Student: The target is an Rpn family recombination-promoting nuclease/putative transposase from Holdemanella, possibly just one domain of it.

Its sequence is: MRSANLLNDFAFKYVFGEDCKEANDALKSLLTVFLERKVNHVIVKNSEMVKDYSKMKNSRLNLLVEFDDQTTVDLEMQLRQTKDHLPNRFNYYLARLHGSQDMEGKSYSQLKETIVMIFFNLILVDDDEICSTFTMRKWSGIPFVKESEDCMKLITVEMPKVDLKKPLSDMNEQEKMIYYFLNCHKGMDDSKIKVMIESDGMIQMLEKRVETISDDRWKKIIEDFRKLHENDDVSI

The starting binder, a nanobody, is: EVKLVESGGGLVQPGGSLRLSCAASGSLLGYFAIGWYRQTPGKQRDLVADIVLGSLTYYGDSVKGRFTISRDNTKNTVYLQMNSLKPEDTAVYYCYGDVAFEGEYWGQGTQVTVSS

Predicted starting complex, target first:
């Protein structure tokens, strides 16, 4: 039935990025879990690009999300090892996005919060932290501005750090969502997915969003992914 | 049709306790968020407490440590245990639900009055 999981960046962008109530609710769930704060309302700023993959051929596959009228998040998927200097690339994205705000006639106290959030299918830092927030600090670690006032953040989610073998009762909400991303294509054939779909409200919401995508739409998503990645035959 | 029905409001002395109940139509698992807001005359509704994604709890700053939100999925009911009540807790308390794929719903409200 399902031919891809949410490590497929086209599938990820479609599930979370369409401008409909089901996708918005799924996106609110993702942001609430990984920002560790309640997200009430979301607007996907590049939703038209999500609907028409052929127009995205030469563009970055990201979700640009504004929420609660105060914060902009650039959601990125980094699935593969690369020779590219990833920290410099994502710092560049953050700087460009934050610097793109129209400040003509405005005080700098009016700057809105800007976040680049990247889901990695690789390990960046040799520690146990799955989700990390990076801000400007002195070399001693003292923050330049207190956290509640910091308007530039880089957030990394290192998905391979999740122990997929541990029981669901030992998983927090971040770990459950990552498990779902990695295994949702298995459906009821995965015992943890089955239990979560039956009893976990967050995962039920994600699954209901995934179920709204027709088989024809899934075939198109997979075809478009294969066309863009002709020599990258990664089945997930 | 989504319905949220509050009960348990009333008059209580300072330092006392009350327990509010909100009976929800349909399964609580269908709610992105369900909980309580309160409103005094002339002011906007303020968050008291809610349960988000079935397990994450959030409290307004003025009630942290005194109020506890909980739920019973078999009865589709959300509870607000209010301890150490103060006169400033006097308000109309509204049950609030953000129902996945449907939208936001409010109960009729129940009056809580804290006075000697």
């Amino acid at each position: 039935m399902r031919s891809a999981n949410l490590l497929n960046d086209f599938a990820f962008k479609y599930v979370f990025g369409e401008d409909c109530k089901e996708a918005n609710d799924a996106l609110k769930s993702l942001l609430t879990v990984f920002l560790e704060r309640k997200v009430n309302h979301v607007i996907v700023k590049n939703s038209e690009m999500v609907k028409d993959y052929s127009k995205m051929k030469n563009s970055r596959l990201n979700l640009l999300v504004e929420f609660d009228d105060q914060t902009t998040v650039d959601l990125e998927m980094q699935l593969r090892q690369t020779k590219d200097h990833l920290p410099n690339r994502f710092n560049y994205y953050l700087a460009r996005l934050h610097g793109s705000q129209d400040m003509e006639g405005k005080s700098y106290s009016q700057l809105k919060e800007t976040i680049v959030m990247i889901f990695f299918n690789l390990i960046l830092v040799d520690d146990d932290e799955i989700c990390s927030t990076f801000t400007m600090r002195k070399w001693s670690g003292i923050p330049f501005v207190k956290e509640s006032e910091d308007c530039m953040k880089l957030i990394t989610v290192e998905m391979p750090k999740v122990d997929l073998k541990k029981p669901l009762s030992d998983m927090n909400e971040q770990e459950k969502m990552i498990y779902y991303f990695l295994n949702c294509h298995k459906g009821m054939d995965d015992s943890k997915i089955k239990v979560m779909i039956e009893s976990d409200g967050m995962i039920q919401m994600l699954e209901k969003r995934v179920e709204t995508i027709s088989d024809d739409r899934w075939k198109k998503i997979i075809e478009d992914f294969r066309k863009l990645h002709e020599n990258d035959d990664v089945s997930i | 049709e989504v319905k949220l029905v509050e009960s348990g409001g009333g008059l209580v002395q300072p330092g006392g306790s009350l327990r509010l109940s909100c009976a929800a139509s349909g399964s609580l698992l269908g709610y992105f968020a369900i909980g309580w807001y309160r409103q005094t005359p002339g002011k906007q509704r303020d968050l008291v407490a809610d349960i988000v994604l079935g397990s994450l709890t959030y409290y307004g700053d003025s009630v942290k440590g005194r109020f506890t939100i909980s739920r019973d999925n078999t009865k589709n009911t959300v509870y607000l245990q209010m301890n150490s009540l103060k006169p400033e807790d006097t308000a109309v308390y509204y049950c609030y639900g953000d129902v996945a794929f449907e939208g936001e719903y409010w109960g009729q409200g129940t009056q809580v009055t804290v006075s000697s």

Where does it sit?

Tutor: Against target helices around Lys21 to Val33 and Ser199 to Arg209, with Glu173 and the loop from Glu36 to Val39 alongside. Numbering is sequential along each chain, not an antibody scheme. Every structure and change in binding here is predicted, not measured.

Student: Does the F32L/D98S variant of the binder hold the target more tightly than the starting design, our initial baseline?

Tutor: No, predicted binding is far weaker. Phe32 in CDR1 rests on the target's Lys28 and Met205, and Asp98 in CDR3 forms salt bridges with Lys21 and Lys28. Without that ring and charge, no reliable pose emerges. Either loss could be responsible.

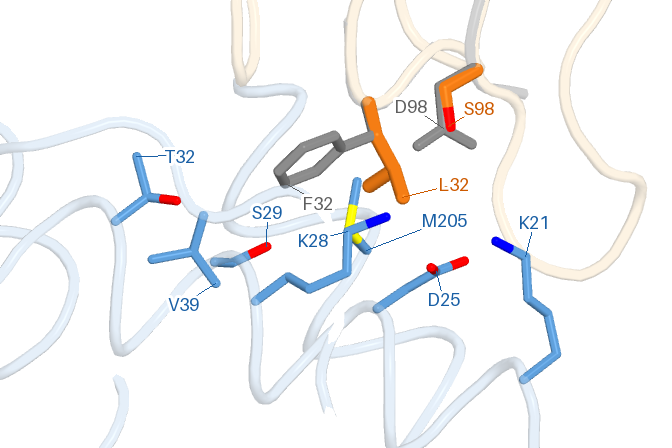
F32L/D98S overlaid on the earlier pose near target Lys21, Lys28 and Met205, with old side chains gray, new ones orange and target residues blue. The close-ups each come from a single predicted structure, whose polar contacts are dashed; the text counts only contacts that most of the models share.

Student: Does A33S/F101Y weaken the interaction?

Tutor: No, the predicted interaction tightens, and this becomes the baseline. In CDR1, Ser33 grazes the target's Lys38, where alanine had no steady contact. In CDR3, Tyr101 keeps phenylalanine's packing on Glu22, Asp25 and Lys208, and trades packing on Met205 for a hydrogen bond to its backbone. Either new hydroxyl may help.

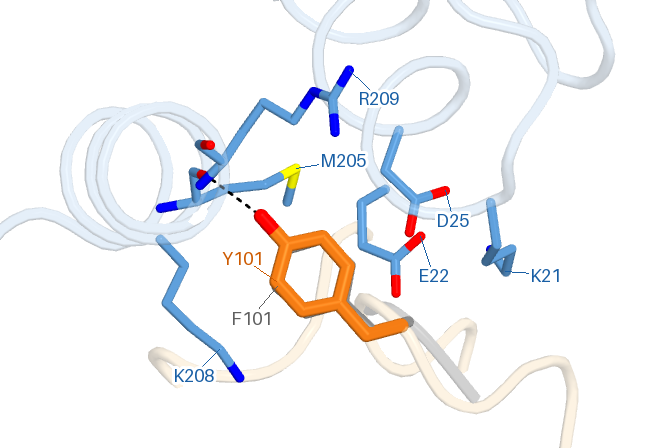
F101Y beside target Glu22, Asp25, Met205 and Lys208.

Student: Is binding preserved, improved or reduced following L56D/Y101I?

Tutor: Greatly reduced in the prediction, with no dependable pose. Leu56 in CDR2 lies against the target's Glu173, which might repel an aspartate. Isoleucine also removes Tyr101's ring and hydroxyl, so the blame cannot be assigned.

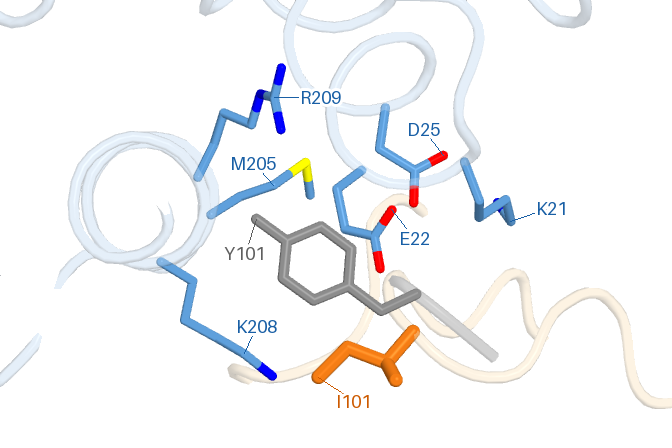
Y101I overlaid on the earlier pose near target Glu22, Asp25 and Met205.

Student: Is S55R/D98S an improvement over the baseline?

Tutor: No, it's a large predicted step backward, and the binder cannot be placed with confidence. The baseline has Ser55 in CDR2 hydrogen-bonded to the target's Glu173, and Asp98 paired with Lys21 and Lys28. Both D98S variants lose their pose, which casts suspicion on that replacement without isolating it.

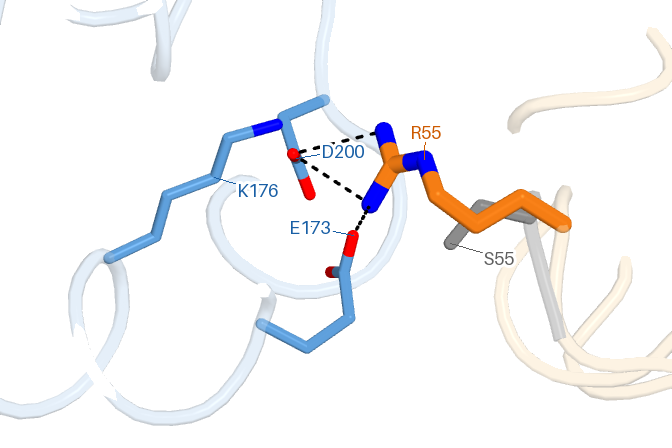
S55R near target Glu173, Lys176 and Asp200.

Student: Would you expect Y58W/Y101T to destabilise the complex?

Tutor: No, predicted stability stays about the same, so the baseline stands. In CDR2, Trp58 keeps tyrosine's contacts with the target's Arg37 and Lys38 and adds Thr32. Thr101 gives up Lys208 and Met205, but retains Glu22 and the hydrogen bond from its own backbone to Asp25. Gains and losses may cancel.

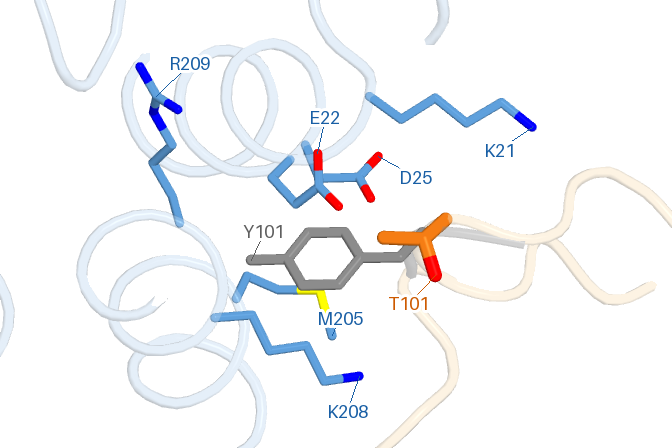
Y101T beside target Glu22, Asp25, Met205 and Lys208.

Student: In the model, does F32M/A100Y tighten or loosen the complex?

Tutor: It tightens the modelled complex greatly and becomes the baseline. In CDR3, Ala100 reaches only the target's Met205, whereas Tyr100 covers Gly201, Met202 and Met205. Met32 stays on Lys28 and exchanges Met205 for Asp25. Burying a ring against the methionines is a plausible explanation, though both replacements may contribute.

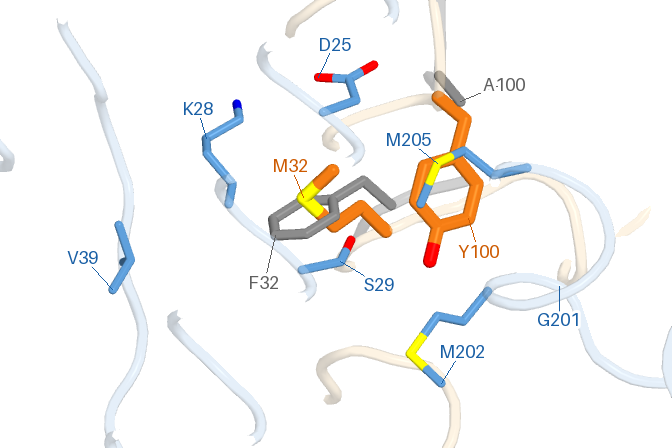
F32M/A100Y among target Asp25, Lys28, Gly201, Met202 and Met205.

Student: Does M32H/S55R bind more tightly than this baseline?

Tutor: No, predicted binding is weaker, so Met32 and Ser55 stay. His32 keeps the target's Lys28 but loses Asp25. Arg55 replaces serine's hydrogen bond to Glu173 with a salt bridge, yet sits close to the positive Lys176, which may offset the attraction.

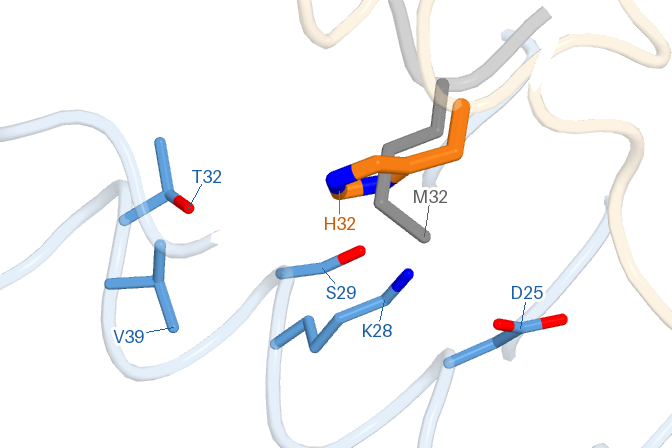
M32H near target Asp25, Lys28 and Ser29.

Student: Does S33G/Y101F weaken the interaction?

Tutor: No, the computed interaction is essentially unaffected, and the baseline remains. Gly33 loses a faint contact with the target's Lys38. Phe101 packs like tyrosine but lacks its hydrogen bonds to the Met205 and Arg209 backbones, and Asp98 releases Lys21. Those contacts appear dispensable here.

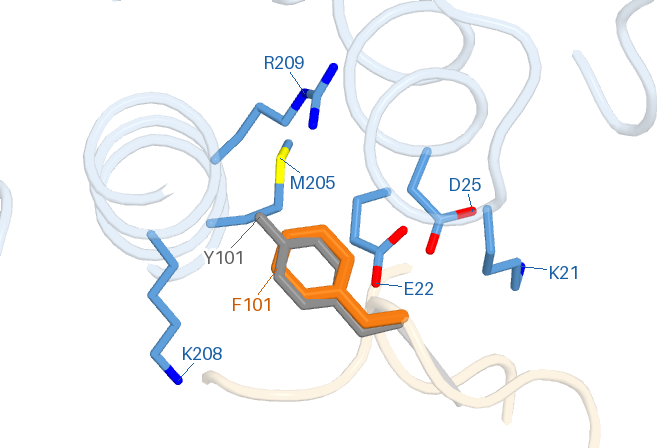
Y101F beside target Glu22, Asp25, Met205 and Arg209.

Student: Is binding preserved, improved or reduced following V52Y/Y58E?

Tutor: Reduced, by prediction, so neither is kept. In CDR2, Tyr52 adds the target's Thr32 to valine's contact with Lys38. But Glu58 only brushes Lys38, where tyrosine lay against both Arg37 and Lys38, and Asp98 loses Lys21. Perhaps the long stems of those basic residues suit a ring better than an opposite charge.

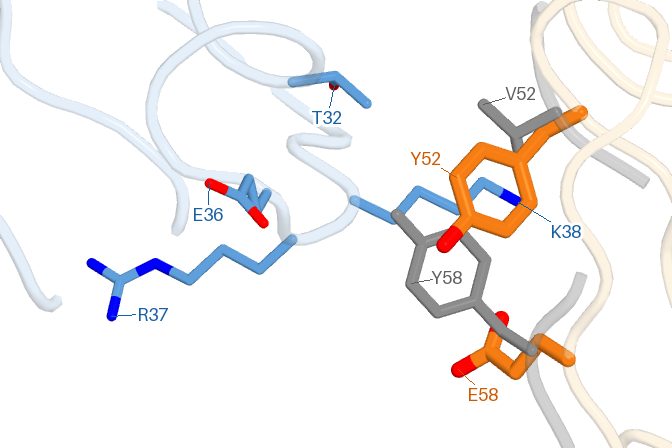
V52Y/Y58E near target Thr32, Arg37 and Lys38.

Student: Is M32N/L56R an improvement over the baseline?

Tutor: No, it's a big step backward in the model. Met32 packs against the target's Asp25 and Lys28, while the shorter, polar Asn32 only skims Lys28 and Ser29. Arg56 makes a salt bridge with Glu173, which leucine hardly reached, but the pose shifts. Lost packing at binder position 32 may outweigh the new charge pair.

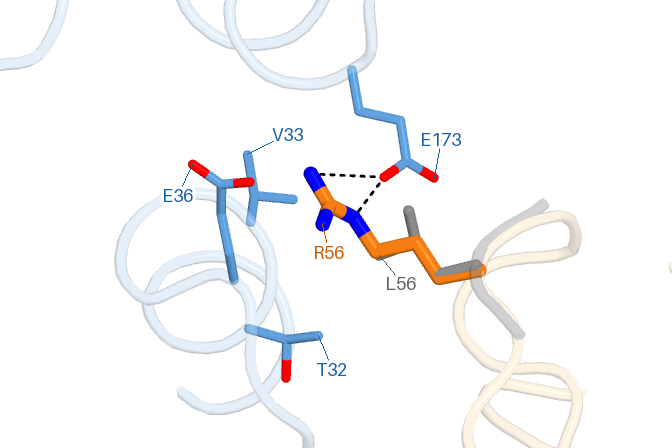
L56R near target Thr32, Glu36 and Glu173.

Student: Would you expect Y100W/Y101F to destabilise the complex?

Tutor: No, modelled stability is about level, and we keep the baseline. Trp100 still covers the target's Gly201, Met202 and Met205, and adds Asp25 and Ser29. Phe101 loses the hydroxyl's hydrogen bonds, and Asp98 loses its salt bridges. Extra packing may compensate, so those bridges are not always essential.

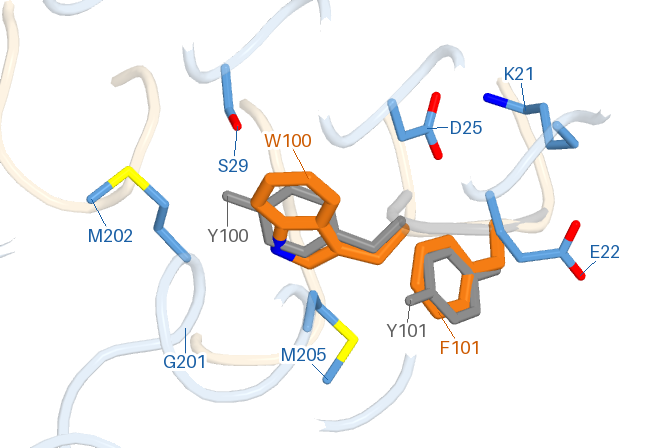
Y100W/Y101F among target Asp25, Ser29, Met202 and Met205.

Student: Does D50T/L53P tighten or loosen the modelled complex?

Tutor: It loosens it severely, leaving no credible predicted pose. Both positions are in CDR2: Asp50 pairs with the target's Lys38, and Leu53 nestles against Ser29, Thr32 and Met202. Threonine removes the charge, while proline shortens the hydrophobic reach and may distort the loop.

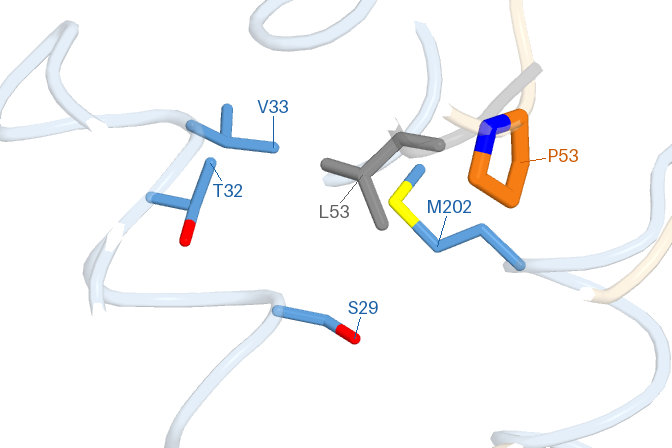
L53P overlaid on the earlier pose near target Ser29, Thr32 and Met202.

Student: Does D50A/Y96F bind more tightly than the baseline?

Tutor: No, predicted binding is weaker. Ala50 keeps only a glancing contact with the target's Lys38 in place of the salt bridge, and Phe96 in CDR3 loses tyrosine's light touch on the same lysine. The missing charge seems the likelier cause.

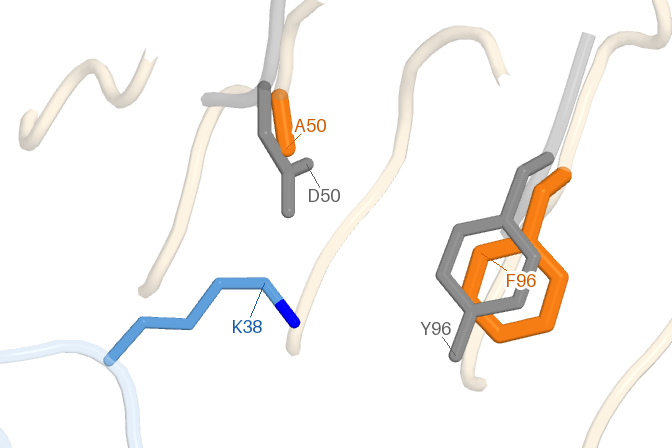
D50A/Y96F beside target Lys38.

Student: Does S33P/G103I weaken the interaction?

Tutor: Yes, it weakens the predicted interaction sharply, and no trustworthy pose remains. Ser33 only grazes the target's Lys38, as Gly103 in CDR3 does Lys21, so lost contacts explain little. Adding proline or replacing a flexible glycine could upset either loop's shape.

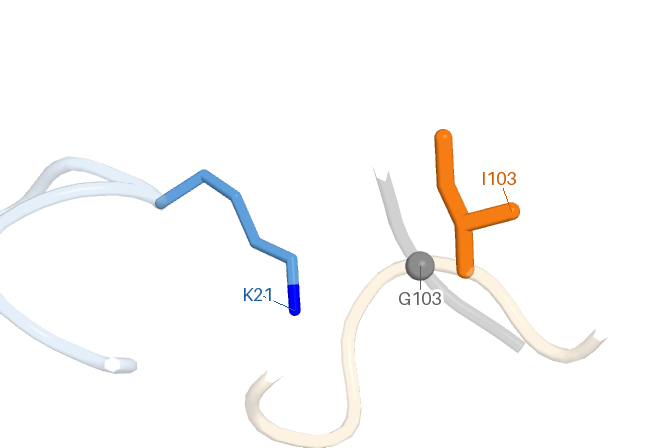
G103I overlaid on the earlier pose near target Lys21.

Student: Is binding preserved, improved or reduced following E102D/E104M?

Tutor: Much reduced in the model. In CDR3, Asp102 brushes the target's Lys21 just as glutamate does, and Met104 loses only a marginal contact with His41. The contacts don't account for so large a drop.

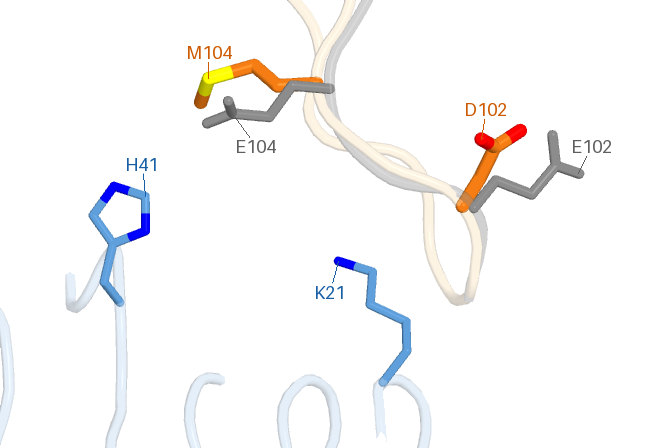
E102D/E104M near target Lys21 and His41.

Student: Is M32F/Y58F an improvement over the baseline?

Tutor: Yes, a predicted improvement, and it is carried forward. The restored Phe32 keeps the target's Lys28 and trades Asp25 for Ser29 and Lys38. Phe58 holds Arg37 and Lys38 and adds Glu36, while Ser33 now hydrogen-bonds to Lys38. Closer packing around that lysine may explain the gain, which neither replacement can claim alone.

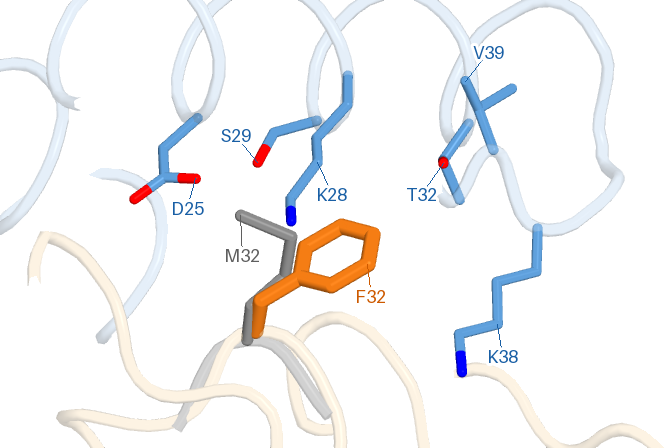
M32F near target Lys28, Ser29 and Lys38.

Student: Which design is best overall?

Tutor: That last variant, which differs from the start by A33S/Y58F/A100Y/F101Y. It is predicted to bind far better, with a confidently modelled interface.

Its sequence is: EVKLVESGGGLVQPGGSLRLSCAASGSLLGYFSIGWYRQTPGKQRDLVADIVLGSLTFYGDSVKGRFTISRDNTKNTVYLQMNSLKPEDTAVYYCYGDVYYEGEYWGQGTQVTVSS

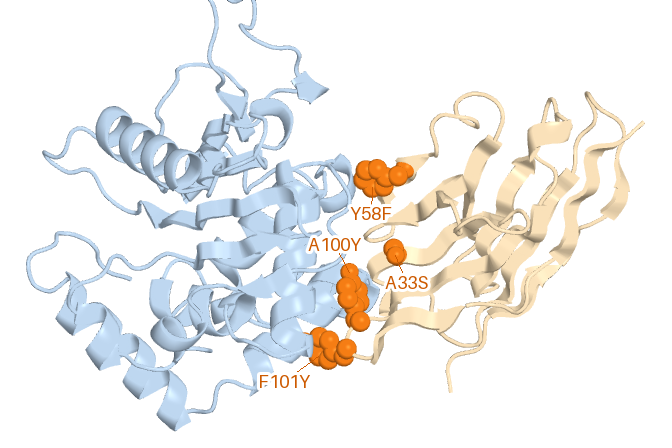
The final complex, with the target pale blue, the binder pale orange and side chains that differ from the start as orange spheres.

Student: So what does this target want from a binder?

Tutor: The predictions favor a large aromatic at binder position 100, tyrosine or tryptophan, over the target's Gly201, Met202 and Met205, with Leu53 also reaching Met202. Tyrosine or phenylalanine at 101 lies along Glu22, Asp25 and Lys208, though threonine is tolerated alongside Trp58.

Around the target's Lys38, they favor the binder's negative Asp50, a small hydrogen-bonding Ser33 and a ring at 58. Position 32 suits phenylalanine or methionine against Lys28, and Asp98 is worth keeping near that lysine.

Variants fare worse in the model with histidine or asparagine at 32, arginine at 55, a charge at 56 or 58, proline at 33 or 53, or changes at 102 to 104. Replacements come in pairs throughout, so each individual preference remains an inference.